# Reading a nanobody interface with a DUF5640 protein

A glutamate sits on a strand of the target, a DUF5640 domain-containing protein from Bacilli, bringing negative charge to a site otherwise rich in aromatic and hydrophobic side chains. Here a nanobody is mutated against that site, and each design is built on and compared with the best design so far. All structures and binding effects are computed, and nothing has been measured.

Target sequence: MSCFAFFTIFLLTACGASTQDNLQSQKWNVVATNGEAYTASFGQDTITFTFAGISMGFSYSIDGDVLTMERQDSDEGPISFNIEKNSDEYTFTAQTEDVKDQYGDLTLSEAK

Starting nanobody: EVQLVESGGGLVQAGGSLRLSCVASGIDSNLKFMAWYRQPPGNERDWVATIADDLTNAADSVKGRFTVSRDNAKNTLYLQMNSLEPEDTATYYCWDNHRRIWGQGTLVTVSS

Computed backbone of the complex, before any changes:
């Protein structure tokens, strides 16, 4: 049973480290195609979206160019986005119509 | 054009109650991400209460006394204000995060 941490380290080092490190390095302004706007902060394993006194926490992981996240206080299942970097912005494109209807596609720009 | 119209303000004695309404006019009101703010005379606009999807929160100064709710069939956001205090005197505004617009405001005056 002592090898799980070793195995997990191998799986994480190849694909998501530089993208996840960059997302974690700062706060982001988020604009969604559904019209909503938030700020986002990426922790080690949690994204916090903040709107007007409400913070919504999502557990997340990045595997290659796919972000998967799950709302911590809900029965909703995991939701996934394709990540694309465009210059100094990120675009998270919803993988399903349900995710797009509920969350939209997201554009992340640096929060100053 | 999309507009937010607040109503229900007025003069009320301390300890009394008021219910504010914010009616959204326009084609696509879903009222999922809405907030109430207030501006006391001579002061800046302060956050009061937020509804975001199925979550609500309120500022500490009004928690337990003010409740935000919505009725999507009527395109209306509500703020139920109980146990009113003179310090609650302000112009109250609703904010629609989806459209990023403010209402025109409704004045609440709480007398001692």
């Amino acid at each position: 049973m002592s090898c799980f941490a070793f195995f997990t380290i191998f799986l994480l080092t190849a694909c998501g480290a530089s993208t996840q490190d960059n997302l974690q390095s700062q706060k982001w302004n988020v604009v969604a195609t559904n019209g909503e706007a938030y700020t986002a902060s990426f922790g080690q394993d949690t994204i916090t979206f903040t709107f007007a006194g409400i913070s919504m926490g999502f557990s997340y992981s990045i595997d290659g160019d796919v972000l998967t996240m799950e709302r911590q206080d809900s029965d909703e299942g995991p939701i996934s986005f394709n990540i694309e970097k465009n210059s100094d912005e990120y675009t998270f494109t919803a993988q399903t119509e349900d995710v797009k209807d509920q969350y939209g596609d997201l554009t992340l720009s640096e929060a100053k | 054009e999309v507009q937010l119209v607040e109503s229900g303000g007025g003069l009320v004695q301390a300890g009394g109650s008021l219910r504010l309404s914010c009616v959204a006019s326009g084609i696509d009101s879903n009222l999922k991400f809405m907030a109430w703010y207030r501006q006391p005379p001579g002061n800046e606009r302060d956050w009061v209460a937020t509804i975001a999807d199925d979550l609500t929160n309120a500022a500490d100064s009004v928690k337990g006394r003010f409740t935000v709710s919505r009725d999507n069939a009527k395109n209306t956001l509500y703020l139920q204000m109980n146990s009113l205090e003179p310090e609650d005197t302000a112009t109250y505004y609703c904010w629609d995060n989806h459209r990023r617009i403010w209402g025109q405001g409704t004045l609440v005056t709480v007398s001692s």

Numbering runs sequentially along each chain and follows no antibody scheme. Mutations always belong to the binder.

## The strand edge and the target's R71

N97R replaces a CDR3 asparagine that hydrogen-bonds to the target's E36 and A37 backbone and rests against its F51. Predicted affinity falls. The design cannot be placed reliably, perhaps because arginine is too long for a spot so near the target's backbone.

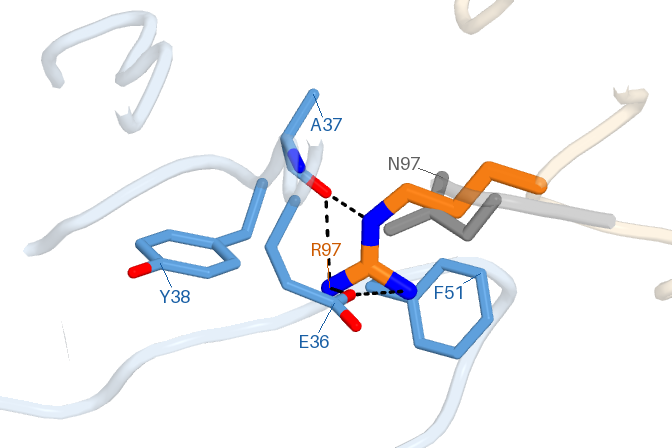
Binder mutation N97R beside target E36, A37, Y38 and F51, with the old side chain gray, the new one orange and the target's residues blue. Here and below, any dashes link polar atoms that lie close in one sampled model; the text follows the consensus of the predictions, so the two can differ.

A52V+D54S+W95Y changes residues that respectively touch the target's I54, pair with its R71 and lean on its F51. The modelled interaction gets weaker. No dependable pose emerges, and the three effects cannot be separated.

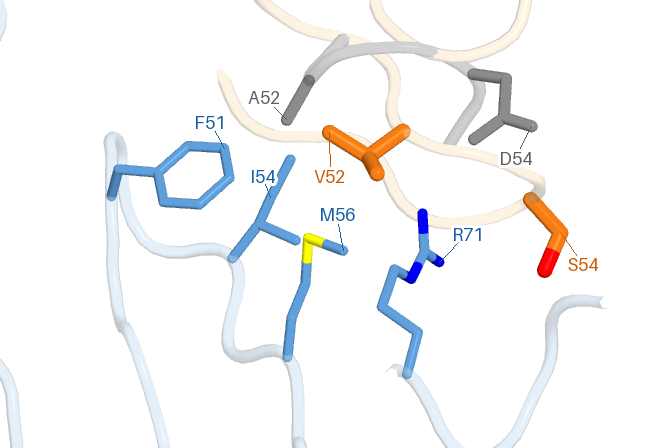
A52V and D54S near target F51, I54, M56 and R71.

D54R reverses the charge of the aspartate paired with the target's R71. Predicted binding is about the same, and the starting design stays. The arginine finds no lasting partner, which suggests that this salt bridge contributes little.

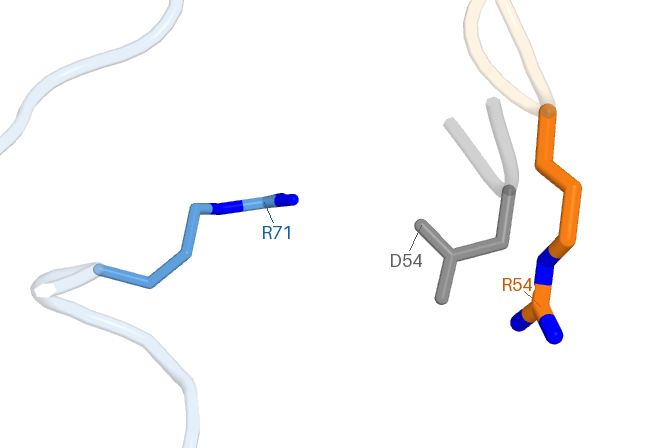
D54R and target R71.

## CDR1 and the target's E36

F33H swaps a ring that lies against the target's E36, Y38, F51 and M56. Predicted affinity rises, making this the best design so far. Histidine gives up M56 but keeps the other contacts and hydrogen-bonds to E36, while the binder's D54 loses its salt bridge. A polar ring plausibly suits this border between charged and aromatic surface.

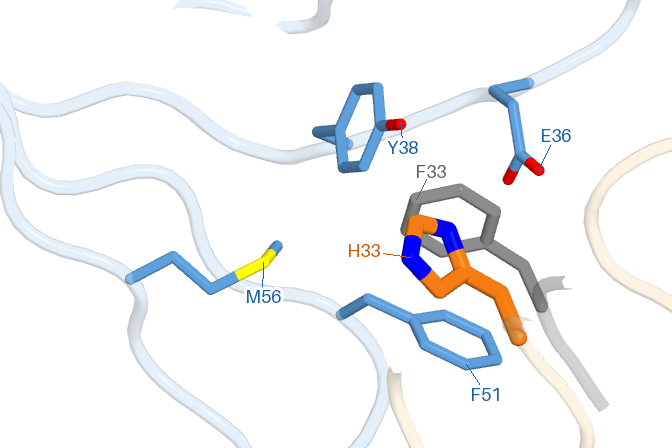
F33H among target E36, Y38, F51 and M56.

H33L replaces that histidine, bonded to the target's E36, with a nonpolar side chain. The mutation is predicted to destabilize the complex. Its pose is uncertain, but leucine cannot supply the hydrogen bond, which may matter with these neighbors.

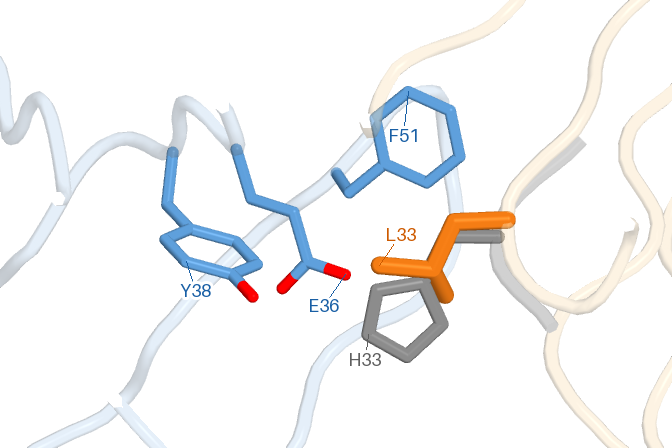
H33L with target E36, Y38 and F51.

H33L+N57G+H98R combines the same swap with two others. The binder's N57 bonds to the target's G53 backbone and touches I54, while its H98 bonds to the target's N34 backbone and contacts E36. Predicted binding is stronger, and all three mutations carry forward.

Now L33 lies against the target's E36 and F51, R98 rests on E36, and G57 only grazes I54. The binder's D54 regains its salt bridge and its L55 meets the target's M56, although its N97 no longer bonds to E36. Since H33L alone does worse, the gain seems to require one or both companions.

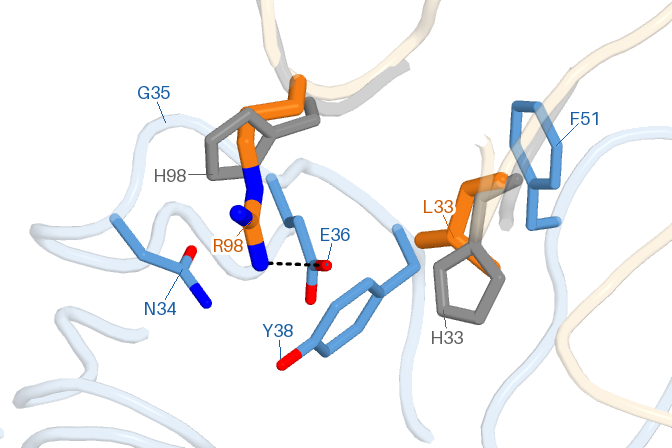
H33L and H98R near target N34, G35, E36, Y38 and F51.

K32R changes a lysine that only brushes the target's E36 and Q102. The modelled interaction gets stronger, so R32 is kept. It forms a salt bridge with E36, and the binder's R98 gains a hydrogen bond to the target's Q102 backbone. With the charge unchanged, arginine's reach and broad hydrogen-bonding tip are the likely advantage.

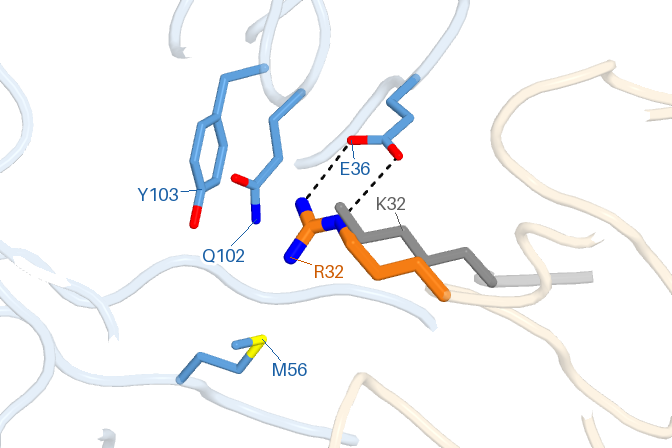
K32R beside target E36, M56, Q102 and Y103.

L33V shortens a leucine that, in the best design so far, touches the target's E36, Y38 and F51. Predicted affinity falls sharply. Valine misses Y38, the binder's R98 loses its salt bridge to E36 and its bond to Q102, and the binder's T50 stops resting on the target's A52. A short, branched side chain may fill the space too poorly to keep its neighbors seated.

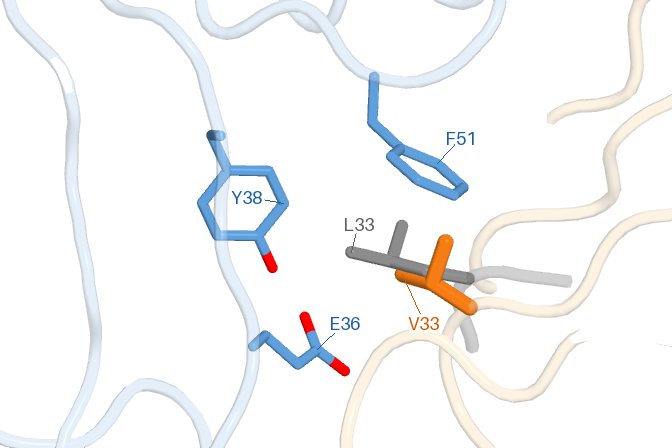
L33V with target E36, Y38 and F51.

## Around the target's F51 and I54

D54L+N97S+R98K alters the partner of the target's R71, the asparagine bonded to its A37 backbone, and an arginine engaging its E36, N34 and Q102. This combination is expected to reduce affinity greatly. The design has no trustworthy placement. Because D54R is tolerated in the starting design, suspicion falls on the CDR3 mutations, though neither is isolated.

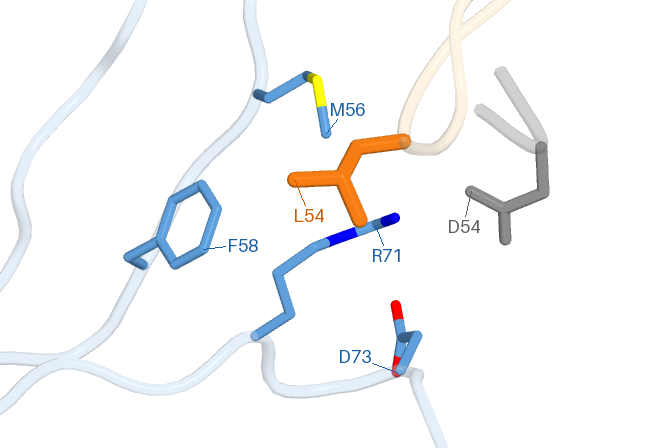
D54L near target M56, F58, R71 and D73, with the variant laid onto the earlier design's pose.

T56V removes the hydroxyl from a residue that skims the target's I54. Predicted affinity is essentially unchanged, and T56 stays. Valine is just as marginal a contact, although the binder's D53 loses its salt bridge to the target's R71. This position probably lies too far out for added hydrophobicity to help.

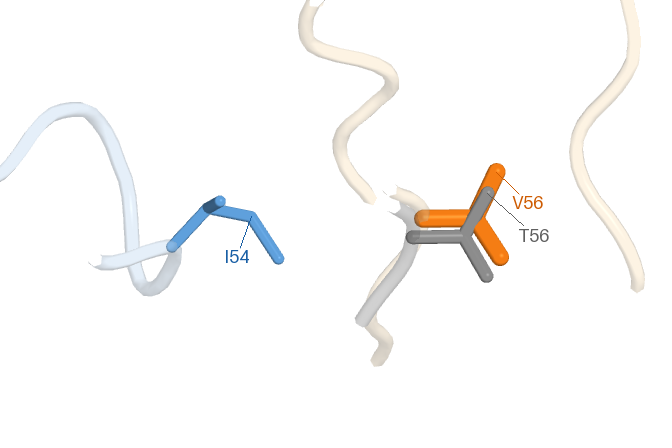
T56V and target I54.

M34A trims a methionine that has only glancing contact with the target's F51. It is predicted to stabilize the complex and joins the best design so far. Alanine scarcely reaches F51 either, while the binder's D53 and R98 lose their links to the target's R71 and Q102, respectively. The contacts do not explain the gain.

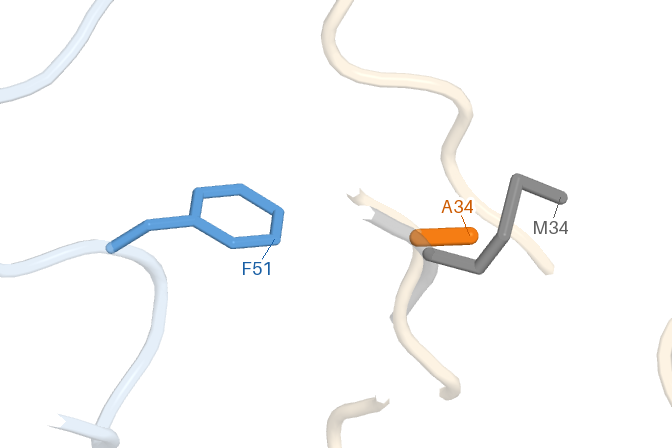
M34A and target F51.

## The surface from the target's E36 to Y103

L33F restores the original ring in place of the leucine touching the target's E36, Y38 and F51. Predicted binding is weaker. Phenylalanine trades Y38 for M56, and the binder's R32 and R98 both lose their salt bridges to E36. The binder's R32 now bonds to the target's Q102 backbone, its N97 bonds to E36 and its L55 meets the target's I54, apparently without making up the loss. The larger ring may disturb the charge pairing.

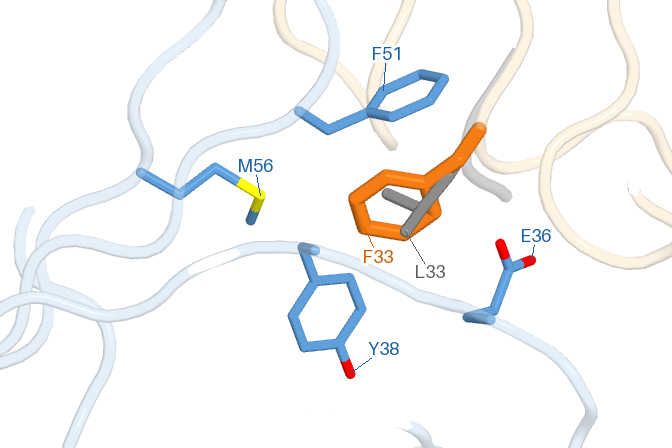
L33F among target E36, Y38, F51 and M56.

R32V removes an arginine that pairs with the target's E36 and lies along its Y103. The modelled interaction gets much weaker. Valine makes no consistent contact, and the binder's L33 loses the target's Y38, even as the binder's D53 recovers its bridge to R71. Together with K32R, this suggests that both reach and positive charge matter here.

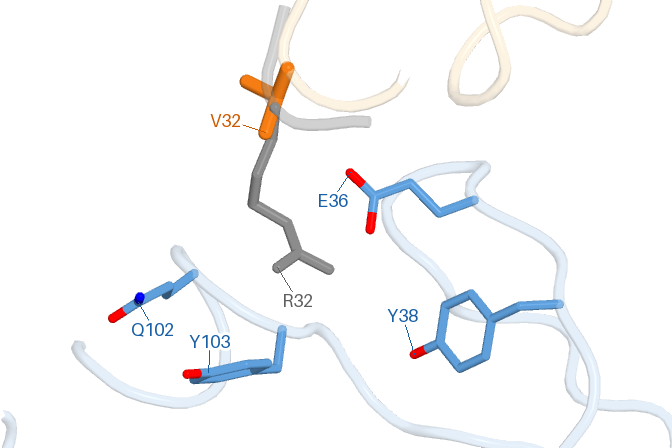
R32V beside target E36, Y38, Q102 and Y103.

## CDR3 along the target's backbone

N97F puts an aromatic ring where asparagine bonds to the target's A37 backbone and touches its F51. Predicted affinity drops steeply. The pose is unresolved, but phenylalanine cannot make that side-chain hydrogen bond and, like arginine, may be too bulky.

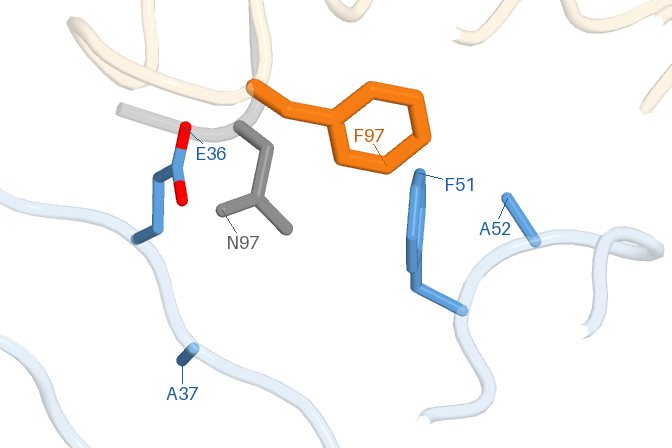
N97F near target E36, A37, F51 and A52.

R32T+R98G+R100I replaces both arginines paired with the target's E36 and another that bonds to its G35 backbone. The combination is predicted to destabilize the complex severely. No reliable arrangement is found. Stripping positive charge from around E36 is a plausible cause, though each mutation's share is unknown.

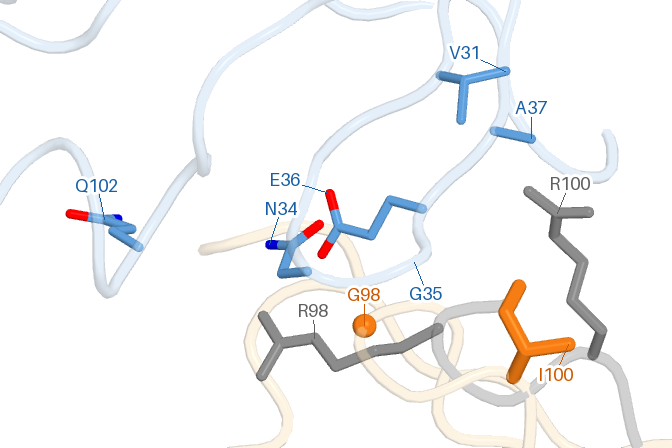
R98G and R100I near target V31, N34, G35, E36, A37 and Q102.

## CDR2, CDR3 and the loop after the target's F51

T50I+A52V+R98H changes a threonine that bonds to the target's A52 backbone and nestles against F51 and I54, an alanine that grazes the target's I54 and M56, and an arginine paired with its E36. Predicted binding is far weaker. The design cannot be positioned with confidence. Losing threonine's hydroxyl, crowding the loop and giving up the arginine's charge could each contribute.

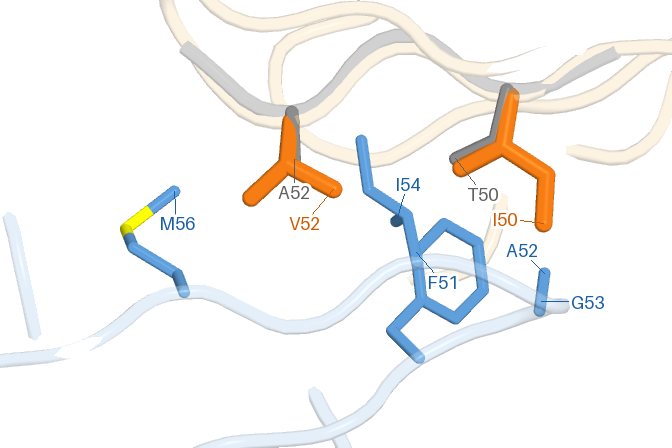
T50I and A52V near target F51, A52, G53, I54 and M56, with the variant laid onto the earlier design's pose.

I51K introduces charge at a residue that hardly meets the target's F51. It is expected to reduce affinity. Lysine has no stable target contact, while the binder's D53 and L55 gain contacts with the target's R71 and I54, respectively. These changes do not explain the decline, though isoleucine may help support CDR2 from within the nanobody.

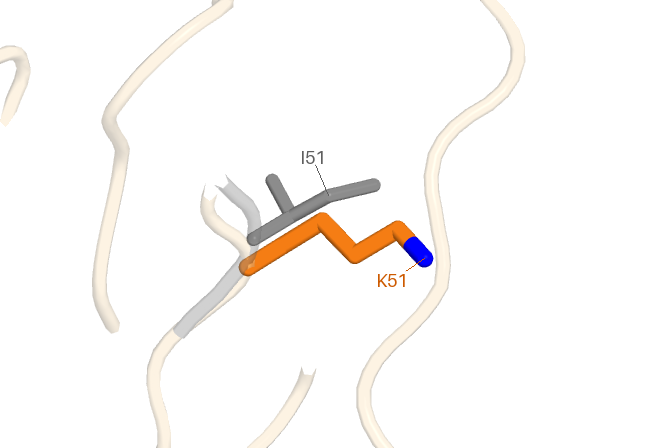
I51K, with no target residue close enough to be drawn.

D53E+N97Y+R98E lengthens an aspartate resting on the target's M56, enlarges the asparagine bonded to its A37 backbone, and reverses the charge of an arginine paired with its E36. Predicted affinity falls a long way. No credible pose results. Repulsion from E36 and bulk at binder position 97 are both reasonable suspects.

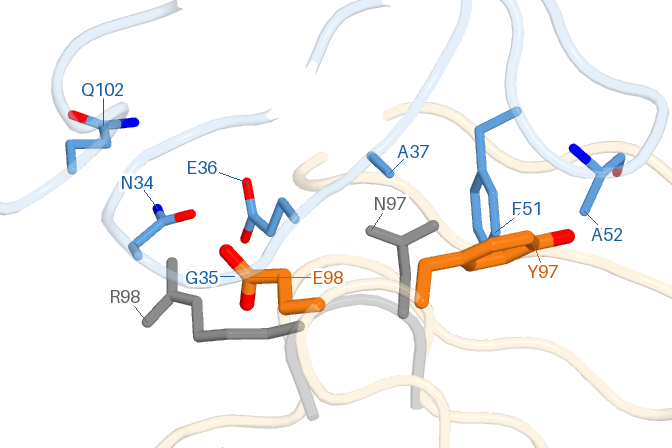
N97Y and R98E near target N34, G35, E36, A37, F51, A52 and Q102, with the variant laid onto the earlier design's pose.

## The interface as a whole

The best design overall carries K32R+F33L+M34A+N57G+H98R. Its predicted binding is far stronger than that of the starting nanobody, and its modelled interface is moderately confident.

Final nanobody: EVQLVESGGGLVQAGGSLRLSCVASGIDSNLRLAAWYRQPPGNERDWVATIADDLTGAADSVKGRFTVSRDNAKNTLYLQMNSLEPEDTATYYCWDNRRRIWGQGTLVTVSS

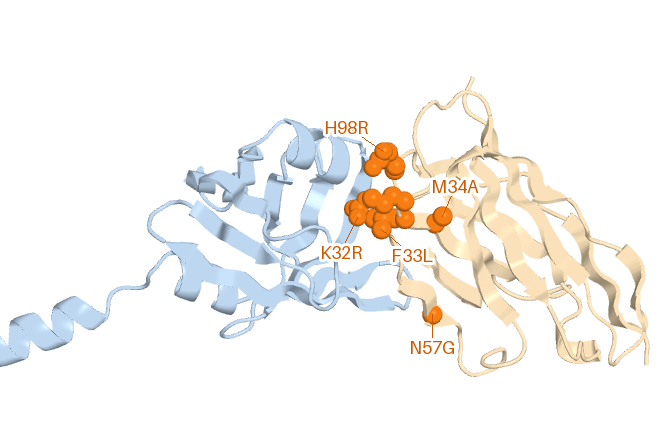
The whole final complex, with the target pale blue, the binder pale orange and the side chains that differ from the start as orange spheres.

The predictions favor arginines at binder positions 32 and 98 around the target's E36, with the clearest evidence at 32. With those in place, leucine at 33 suits the target's Y38 and F51 better than valine or phenylalanine. They also favor keeping the small, polar N97 against the target's A37 backbone. Alanine is preferred to methionine at binder position 34, for reasons the contacts leave open.

The binder's W47 and T50 hold the backbone of the target's A52, its W95 covers F51 and its R100 bonds to the G35 backbone, although none is tested alone. Salt bridges to the target's R71 appear to matter less. The predictions argue against bulk at binder position 97, lysine at 51, and removing or reversing the positive charge that faces the target's E36.